The binder covers a stretch of β-strands and adjoining loops on bacterial bL21, a protein of the large ribosomal subunit. Valine, leucine, alanine and glycine make up much of this surface, alongside a tyrosine, a proline, a glutamine and two lysines.

The target sequence: MYAVVKTGGKQYKVAVGEKIKVEQIAADVGQEVVIDQVLAVGNGADLTVGAPLVSGASVKATVVAHGRHDKVRIFKMRRRKHYQKHGGHRQNFTELSITGITA

The starting design, a helical minibinder of 88 residues: GHHHHHLARILMAAARELIDAVLIILDDVIEKFRGDERAAFRRARAELERIRGRPTSRALRRLQRRAPPPLRRALQEIIRIVEAAEAQ

Structure prediction before any mutation:
């Protein structure tokens, strides 16, 4: 059984036991969070699609980590001594471990 | 005012969002089948991806009639939303 959920404006396919990186969620590492914006649920070949959300569906997950991405440094710069991006856009994420799907 | 255009755009955005969710699920479903059944799901996915670019109820109903049974029901919810957008 798997679900497609929406969180932070993005969609994720999830199944129990998987980990995903989502837009940052205000929750402590080790806490359980519930995602109730479920767009679709799949069970083998059976599909349930929301109108636009699947009523009564939710996904439970545990916060594994929080992180921030910096842009990858471009290391093939020609005559430059170093390349640094000052104050660039950083993407904060929360890593979740999927513990349950209710459908 | 032009506020009725906002509702149609909101409904169409929701329809595209659900189409995207179905495309994700079809990728998983396709891997679980073999032979002619897998090919049928692949064809349906390709058609649905084309429809996503400019969704119409006519195109979705045409796909629905040819789709494998699990996808037919999924498409019905999307069709309802697109029809509501078209009625604006």

At the outset, the binder's first helix lays Glu17, Leu18, Ala21, Ile24, Ile25 and Asp28 against the target, with further contact from Phe33 in a loop and Ala74 in the fourth helix. Every structure and outcome here is computed, not measured. Each variant makes one replacement in the parent, meaning the best design so far, and is compared with it.

E17Q: keep or toss, binding-wise?

Prediction: Toss; binding worsens. The binder's Glu17 forms a salt bridge with the target's Lys6. Glutamine is nearly the same shape, hydrogen-bonds to that lysine and adds contact with target Leu39, but it carries no charge. A neutral hydrogen bond seems a poor substitute for the ion pair.

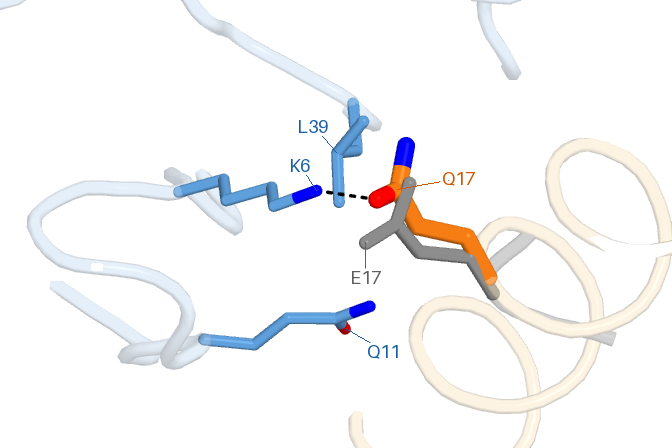
E17Q, with the old side chain in gray, the new one in orange, and target Lys6, Gln11 and Leu39 in blue. Throughout, dashed lines are the polar contacts of just the one model drawn; some don't hold up in repeat predictions, and the text doesn't count them.

True or false: the D28M variant would outperform the parent in binding the target.

Prediction: False, the two would tie. Methionine rests against the target's Tyr2 and Lys13, as the aspartate does, and binder Ile25 picks up target Val41. An aromatic ring and a lysine's hydrocarbon stem can both accommodate a nonpolar neighbor, which may explain the tolerance. Asp28 stays.

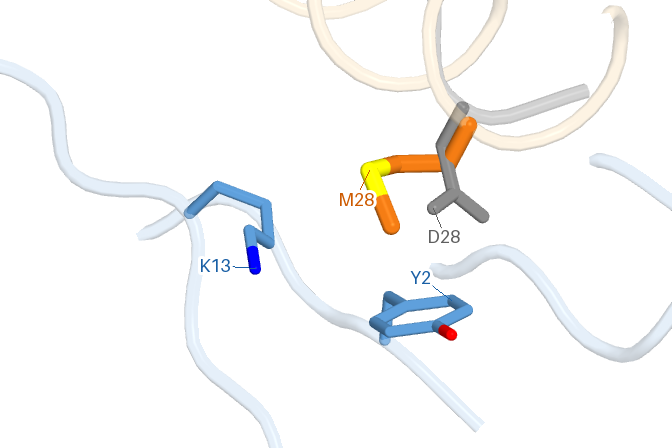
D28M beside target Tyr2 and Lys13.

Relative to the parent, is the E77P variant a tighter or a looser binder of the target?

Prediction: Tighter. In the binder's fourth helix, Glu77 only grazes the target's Val49, Gly50 and Ala51. Proline settles against Ala51, and neighboring binder Ile78 now meets target Val49. A compact nonpolar ring probably suits this uncharged patch better than a carboxylate does. This variant becomes the parent.

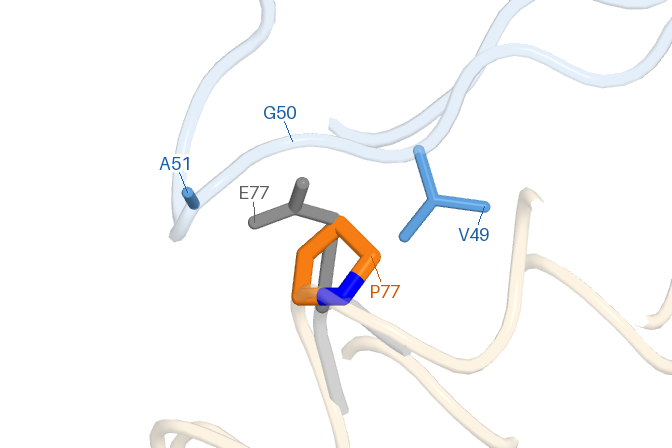
E77P with target Val49, Gly50 and Ala51.

Which better describes the A21I variant: a stronger binder than the parent, or a weaker one?

Prediction: A much weaker one. The binder's Ala21 sits in the middle of the first helix's contact face, against target Val4 and Leu39. Isoleucine touches both and also target Gln11, but binder Glu17 loses its backbone hydrogen bond to Gln11, and binder Ile24 comes away from Val4. The branched side chain apparently takes more room than is available and displaces its neighbors. Alanine is retained.

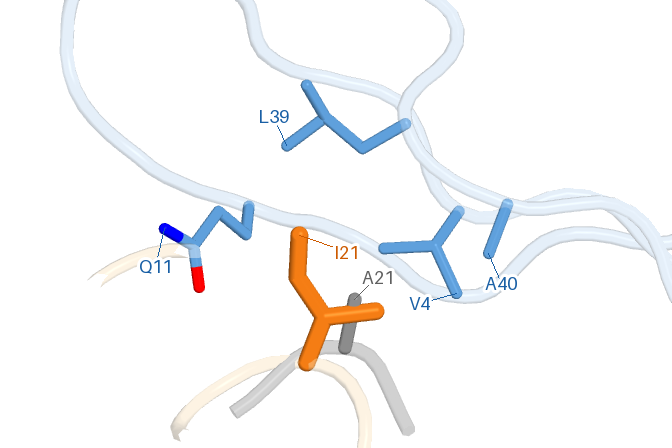
A21I among target Val4, Gln11, Leu39 and Ala40.

L71F: as far as binding goes, keep or toss?

Prediction: Either, since binding is essentially unaffected. Leu71, in the binder's fourth helix, just brushes target Leu47. The larger phenylalanine finds no lasting contact, and binder Phe33 parts from target Ala45. The position looks peripheral, and the parent is unchanged.

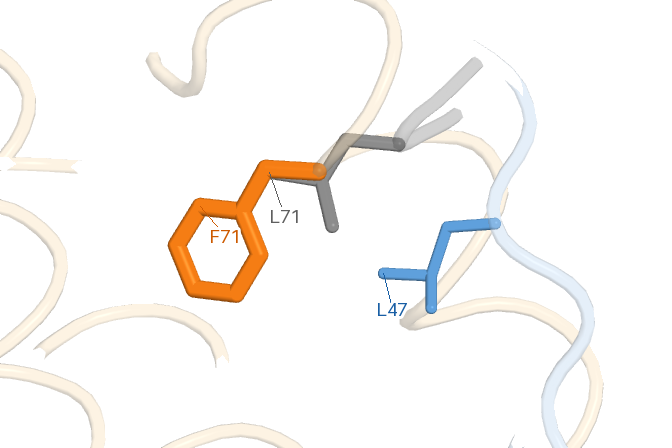
L71F and target Leu47.

True or false: the E17G variant would bind the target better than the parent does.

Prediction: False, it would underperform. Glycine preserves the backbone hydrogen bond to target Gln11, but without a side chain it gives up both the packing and the salt bridge with target Lys6. As with glutamine, the missing charge is a likely cause, and glycine's flexibility may also loosen the helix. Glu17 stays.

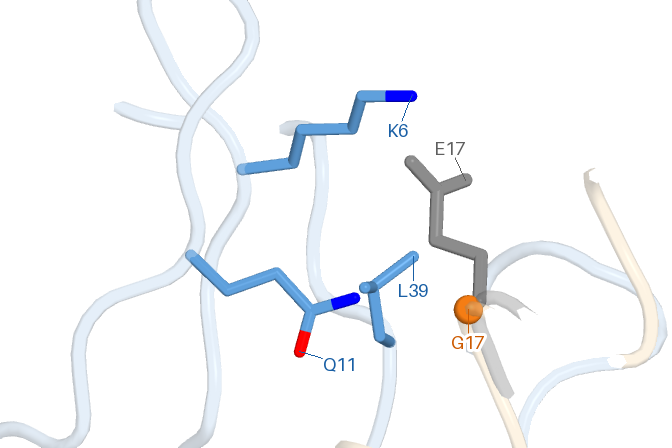
E17G with target Lys6, Gln11 and Leu39.

Compared with the parent, does the L18H variant hold the target more tightly or more loosely?

Prediction: Far more loosely. Leu18, on the binder's first helix, nestles among the target's Leu39, Val49, Gly50 and Pro52. Histidine still lies against Val49 and Pro52 and makes hydrogen bonds to the backbone of Gly50 and Pro52, but no longer reaches Leu39. Those bonds apparently cannot repay the cost of putting a polar ring in a greasy site, and the replacement is dropped.

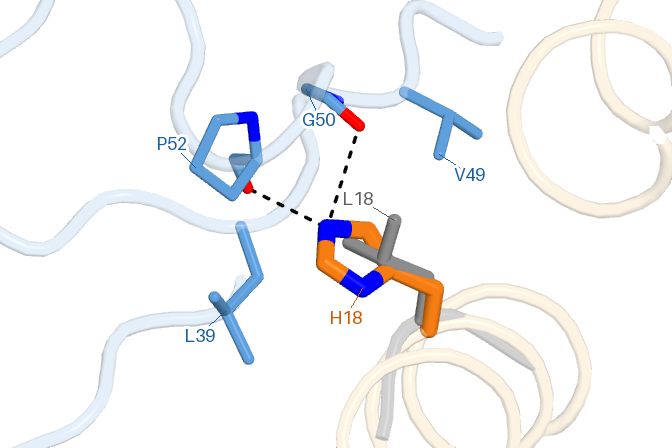
L18H among target Leu39, Val49, Gly50 and Pro52.

Is the A74Y variant better described as a stronger binder than the parent, or a weaker one?

Prediction: Neither; it binds about equally. Tyrosine keeps this fourth-helix alanine's contact with target Leu47 and adds a hydrogen bond to the backbone of target Ala45. Elsewhere, binder Ala14 and Ile25 gain contact with target Pro52 and Lys13, respectively, while binder Ile24, Phe33 and Ile78 lose target Val4, Ala45 and Val49. The gains and losses may simply cancel. Ala74 remains.

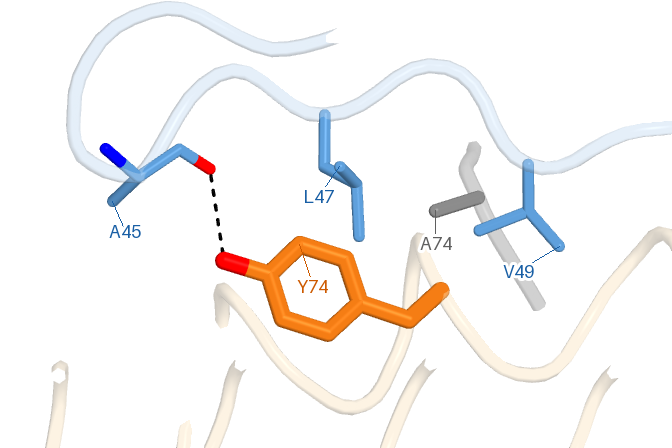
A74Y near target Ala45, Leu47 and Val49.

E17H: for binding, is it one to keep or one to toss?

Prediction: Toss; binding worsens sharply. Histidine hydrogen-bonds to target Lys6 and retains the backbone bond to target Gln11, but the glutamate's salt bridge and packing with the lysine are gone. Glutamine, glycine and histidine all lack the negative charge and all fall short. The contacts do not show why histidine costs the most, though its rigid ring may fit awkwardly.

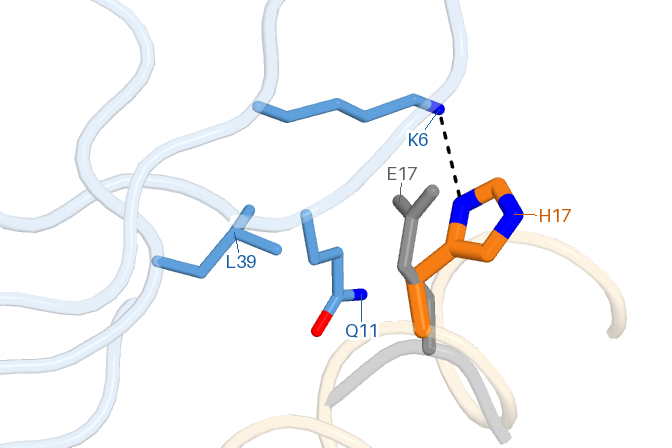
E17H beside target Lys6, Gln11 and Leu39.

True or false: the K32N variant would beat the parent at binding the target.

Prediction: True, it would outperform it. At the end of the binder's first helix, Lys32 makes only glancing contact with target Gly44. Asparagine hydrogen-bonds to that glycine's backbone and fits against both it and target Ala45, although binder Pro70 loses touch with Ala45. A short amide seems well matched to the exposed backbone of this loop. Asn32 joins Pro77 in the new parent.

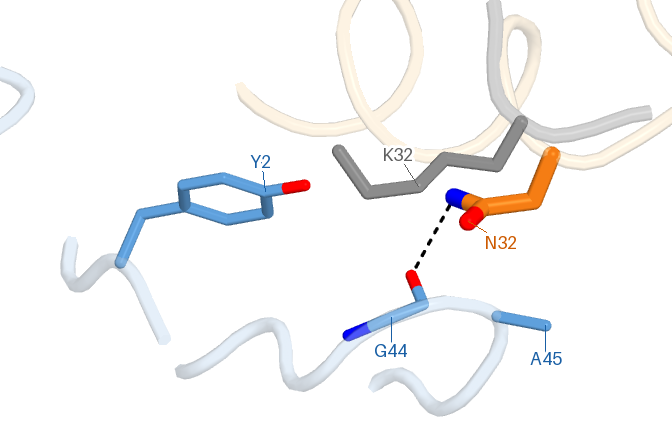
K32N with target Tyr2, Gly44 and Ala45.

Next to this parent, is the D28E variant a tighter or a looser binder?

Prediction: Neither; affinity roughly matches the parent's. In the current parent, binder Asp28 lies against target Tyr2 and Lys13 and also forms a salt bridge with the lysine. Glutamate reproduces all of this, so its extra methylene appears to matter little. Aspartate is carried forward.

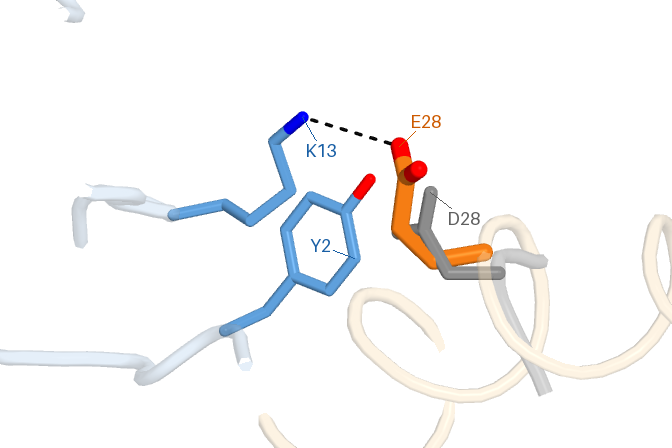
D28E next to target Tyr2 and Lys13.

Which fits the D28N variant: stronger binding than the parent, or weaker?

Prediction: Much weaker. Asparagine loses the salt bridge and the packing with target Tyr2 and Lys13, touching target Val4 instead, and binder Ala21 loses its backbone hydrogen bond to target Gln11. Charge is unlikely to be the whole story, since neutral methionine is tolerated in an earlier parent. Methionine and glutamate both stay against Tyr2 and Lys13, so leaving that pair, perhaps as the binder shifts, is the likelier problem. The parent keeps Asp28.

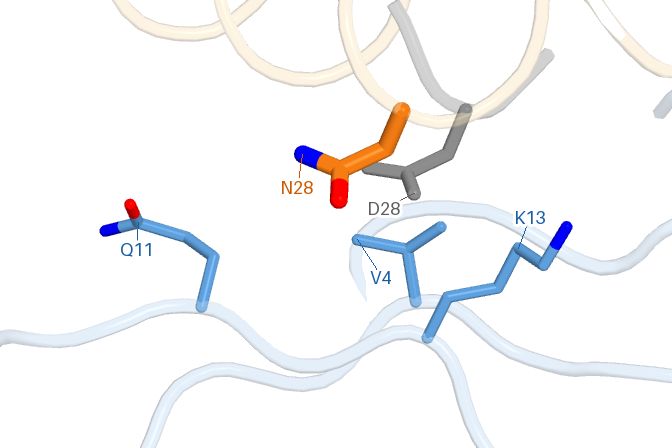
D28N, with the old binder laid onto the new pose, near target Val4, Gln11 and Lys13.

D36A: keep or toss, where binding is concerned?

Prediction: Either; binding is about the same. Position 36 lies in the binder's second helix, where neither aspartate nor alanine is in steady contact with the target. Removing the charge presumably changes little at the interface, and the parent stands.

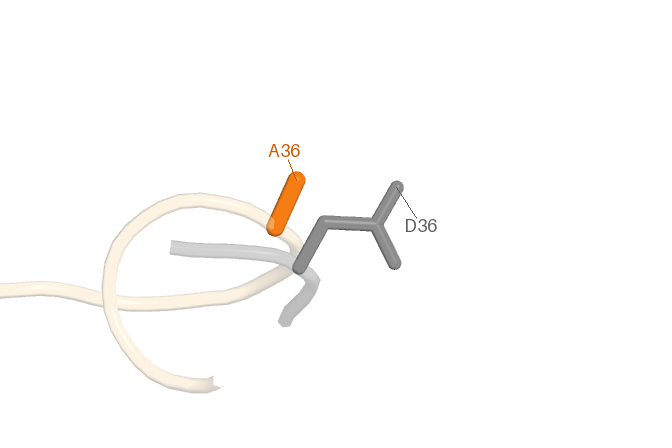
D36A, with no target residue close enough to be drawn.

True or false: the D27P variant would outdo the parent in binding the target.

Prediction: True, it would bind better. Neither aspartate nor proline at this first-helix position makes lasting contact with the target. Nearby, binder Ile24 gains contact with target Gln11, while binder Ile25 loses target Gly42. Proline tends to bend a helix and might adjust how this one lies, but the contacts alone do not explain the gain. Pro27 passes into the parent.

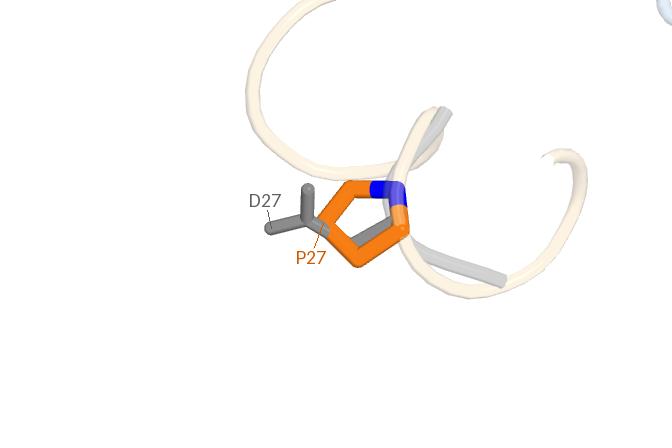
D27P, with no target residue near enough to show.

Relative to the parent, does the I81L variant bind more tightly or more loosely?

Prediction: Neither; affinity is comparable. Ile81, in the binder's fourth helix, leans on target Ala51 and Pro52. Leucine, branched one carbon farther out, lets go of both, while binder Glu17 gains contact with target Leu39. Either the lost packing contributes little or the gain offsets it. Ile81 stays.

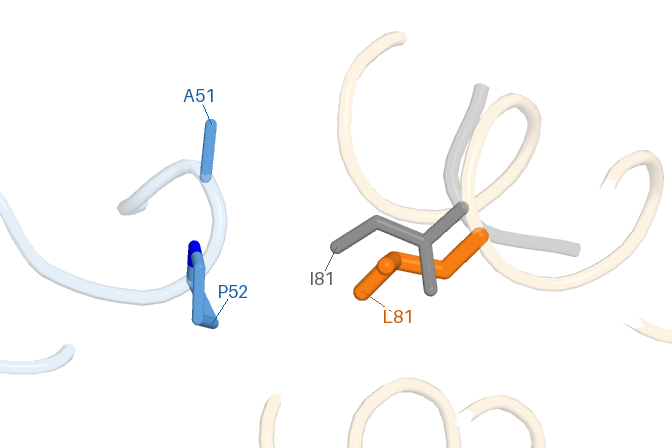
I81L with target Ala51 and Pro52.

Which better describes the A14E variant: a stronger binder than the parent, or a weaker one?

Prediction: Neither; it binds equivalently. Ala14, on the binder's first helix, scarcely reaches target Pro52, whereas the longer glutamate rests against it. The new charge finds no partner, which may be why the added contact brings no clear benefit. The replacement is not adopted.

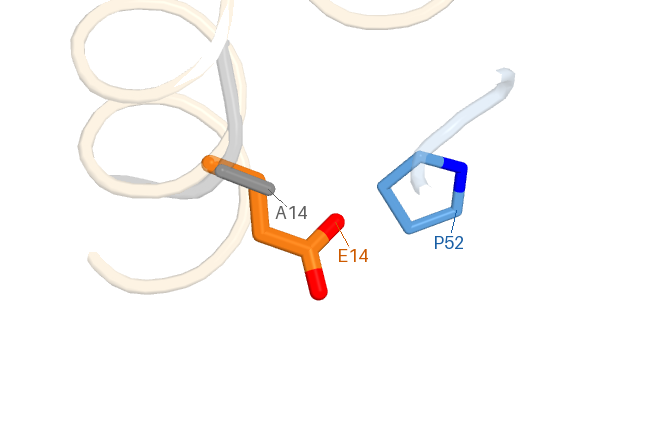
A14E beside target Pro52.

The best design overall carries E77P, K32N and D27P. It is predicted to bind far better than the starting design, and its interface is modelled with confidence.

Its sequence: GHHHHHLARILMAAARELIDAVLIILPDVIENFRGDERAAFRRARAELERIRGRPTSRALRRLQRRAPPPLRRALQPIIRIVEAAEAQ

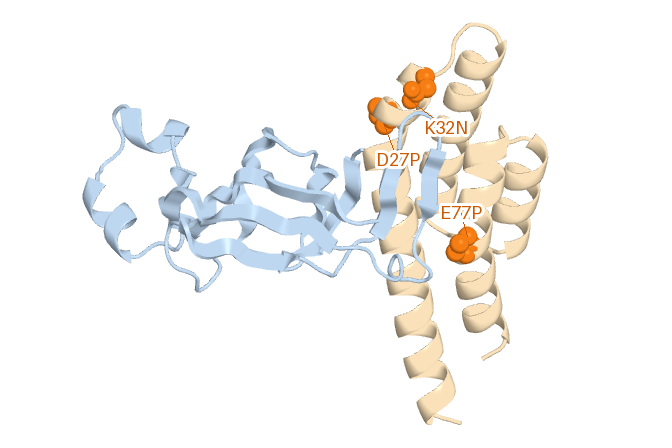
The whole final complex, with the target in pale blue, the binder in pale orange and the side chains that differ from the start as orange spheres.

For this target, the predictions favor a helix with a nonpolar face laid along the strands. Binder Leu18 fills the patch formed by target Leu39, Val49, Gly50 and Pro52, and a small Ala21 fits over target Val4 and Leu39. Binder Ile24 and Ile25 extend that face, though no variant tests them. Toward either end of it, the target's lysines need partners: a negatively charged glutamate at binder position 17 for Lys6, and at position 28 a side chain that stays against target Lys13 and Tyr2, as aspartate, glutamate and methionine do.

At the target's loops, the predictions favor compact side chains, with binder Asn32 bonding to the backbone of target Gly44 and binder Pro77 against target Ala51. Proline at binder position 27 also helps, apparently indirectly, while the replacements tried at 14, 36, 71, 74 and 81 make little difference. The changes to avoid in the binder are removing the charge at 17, putting a polar ring at 18, adding branched bulk at 21 and using asparagine at 28.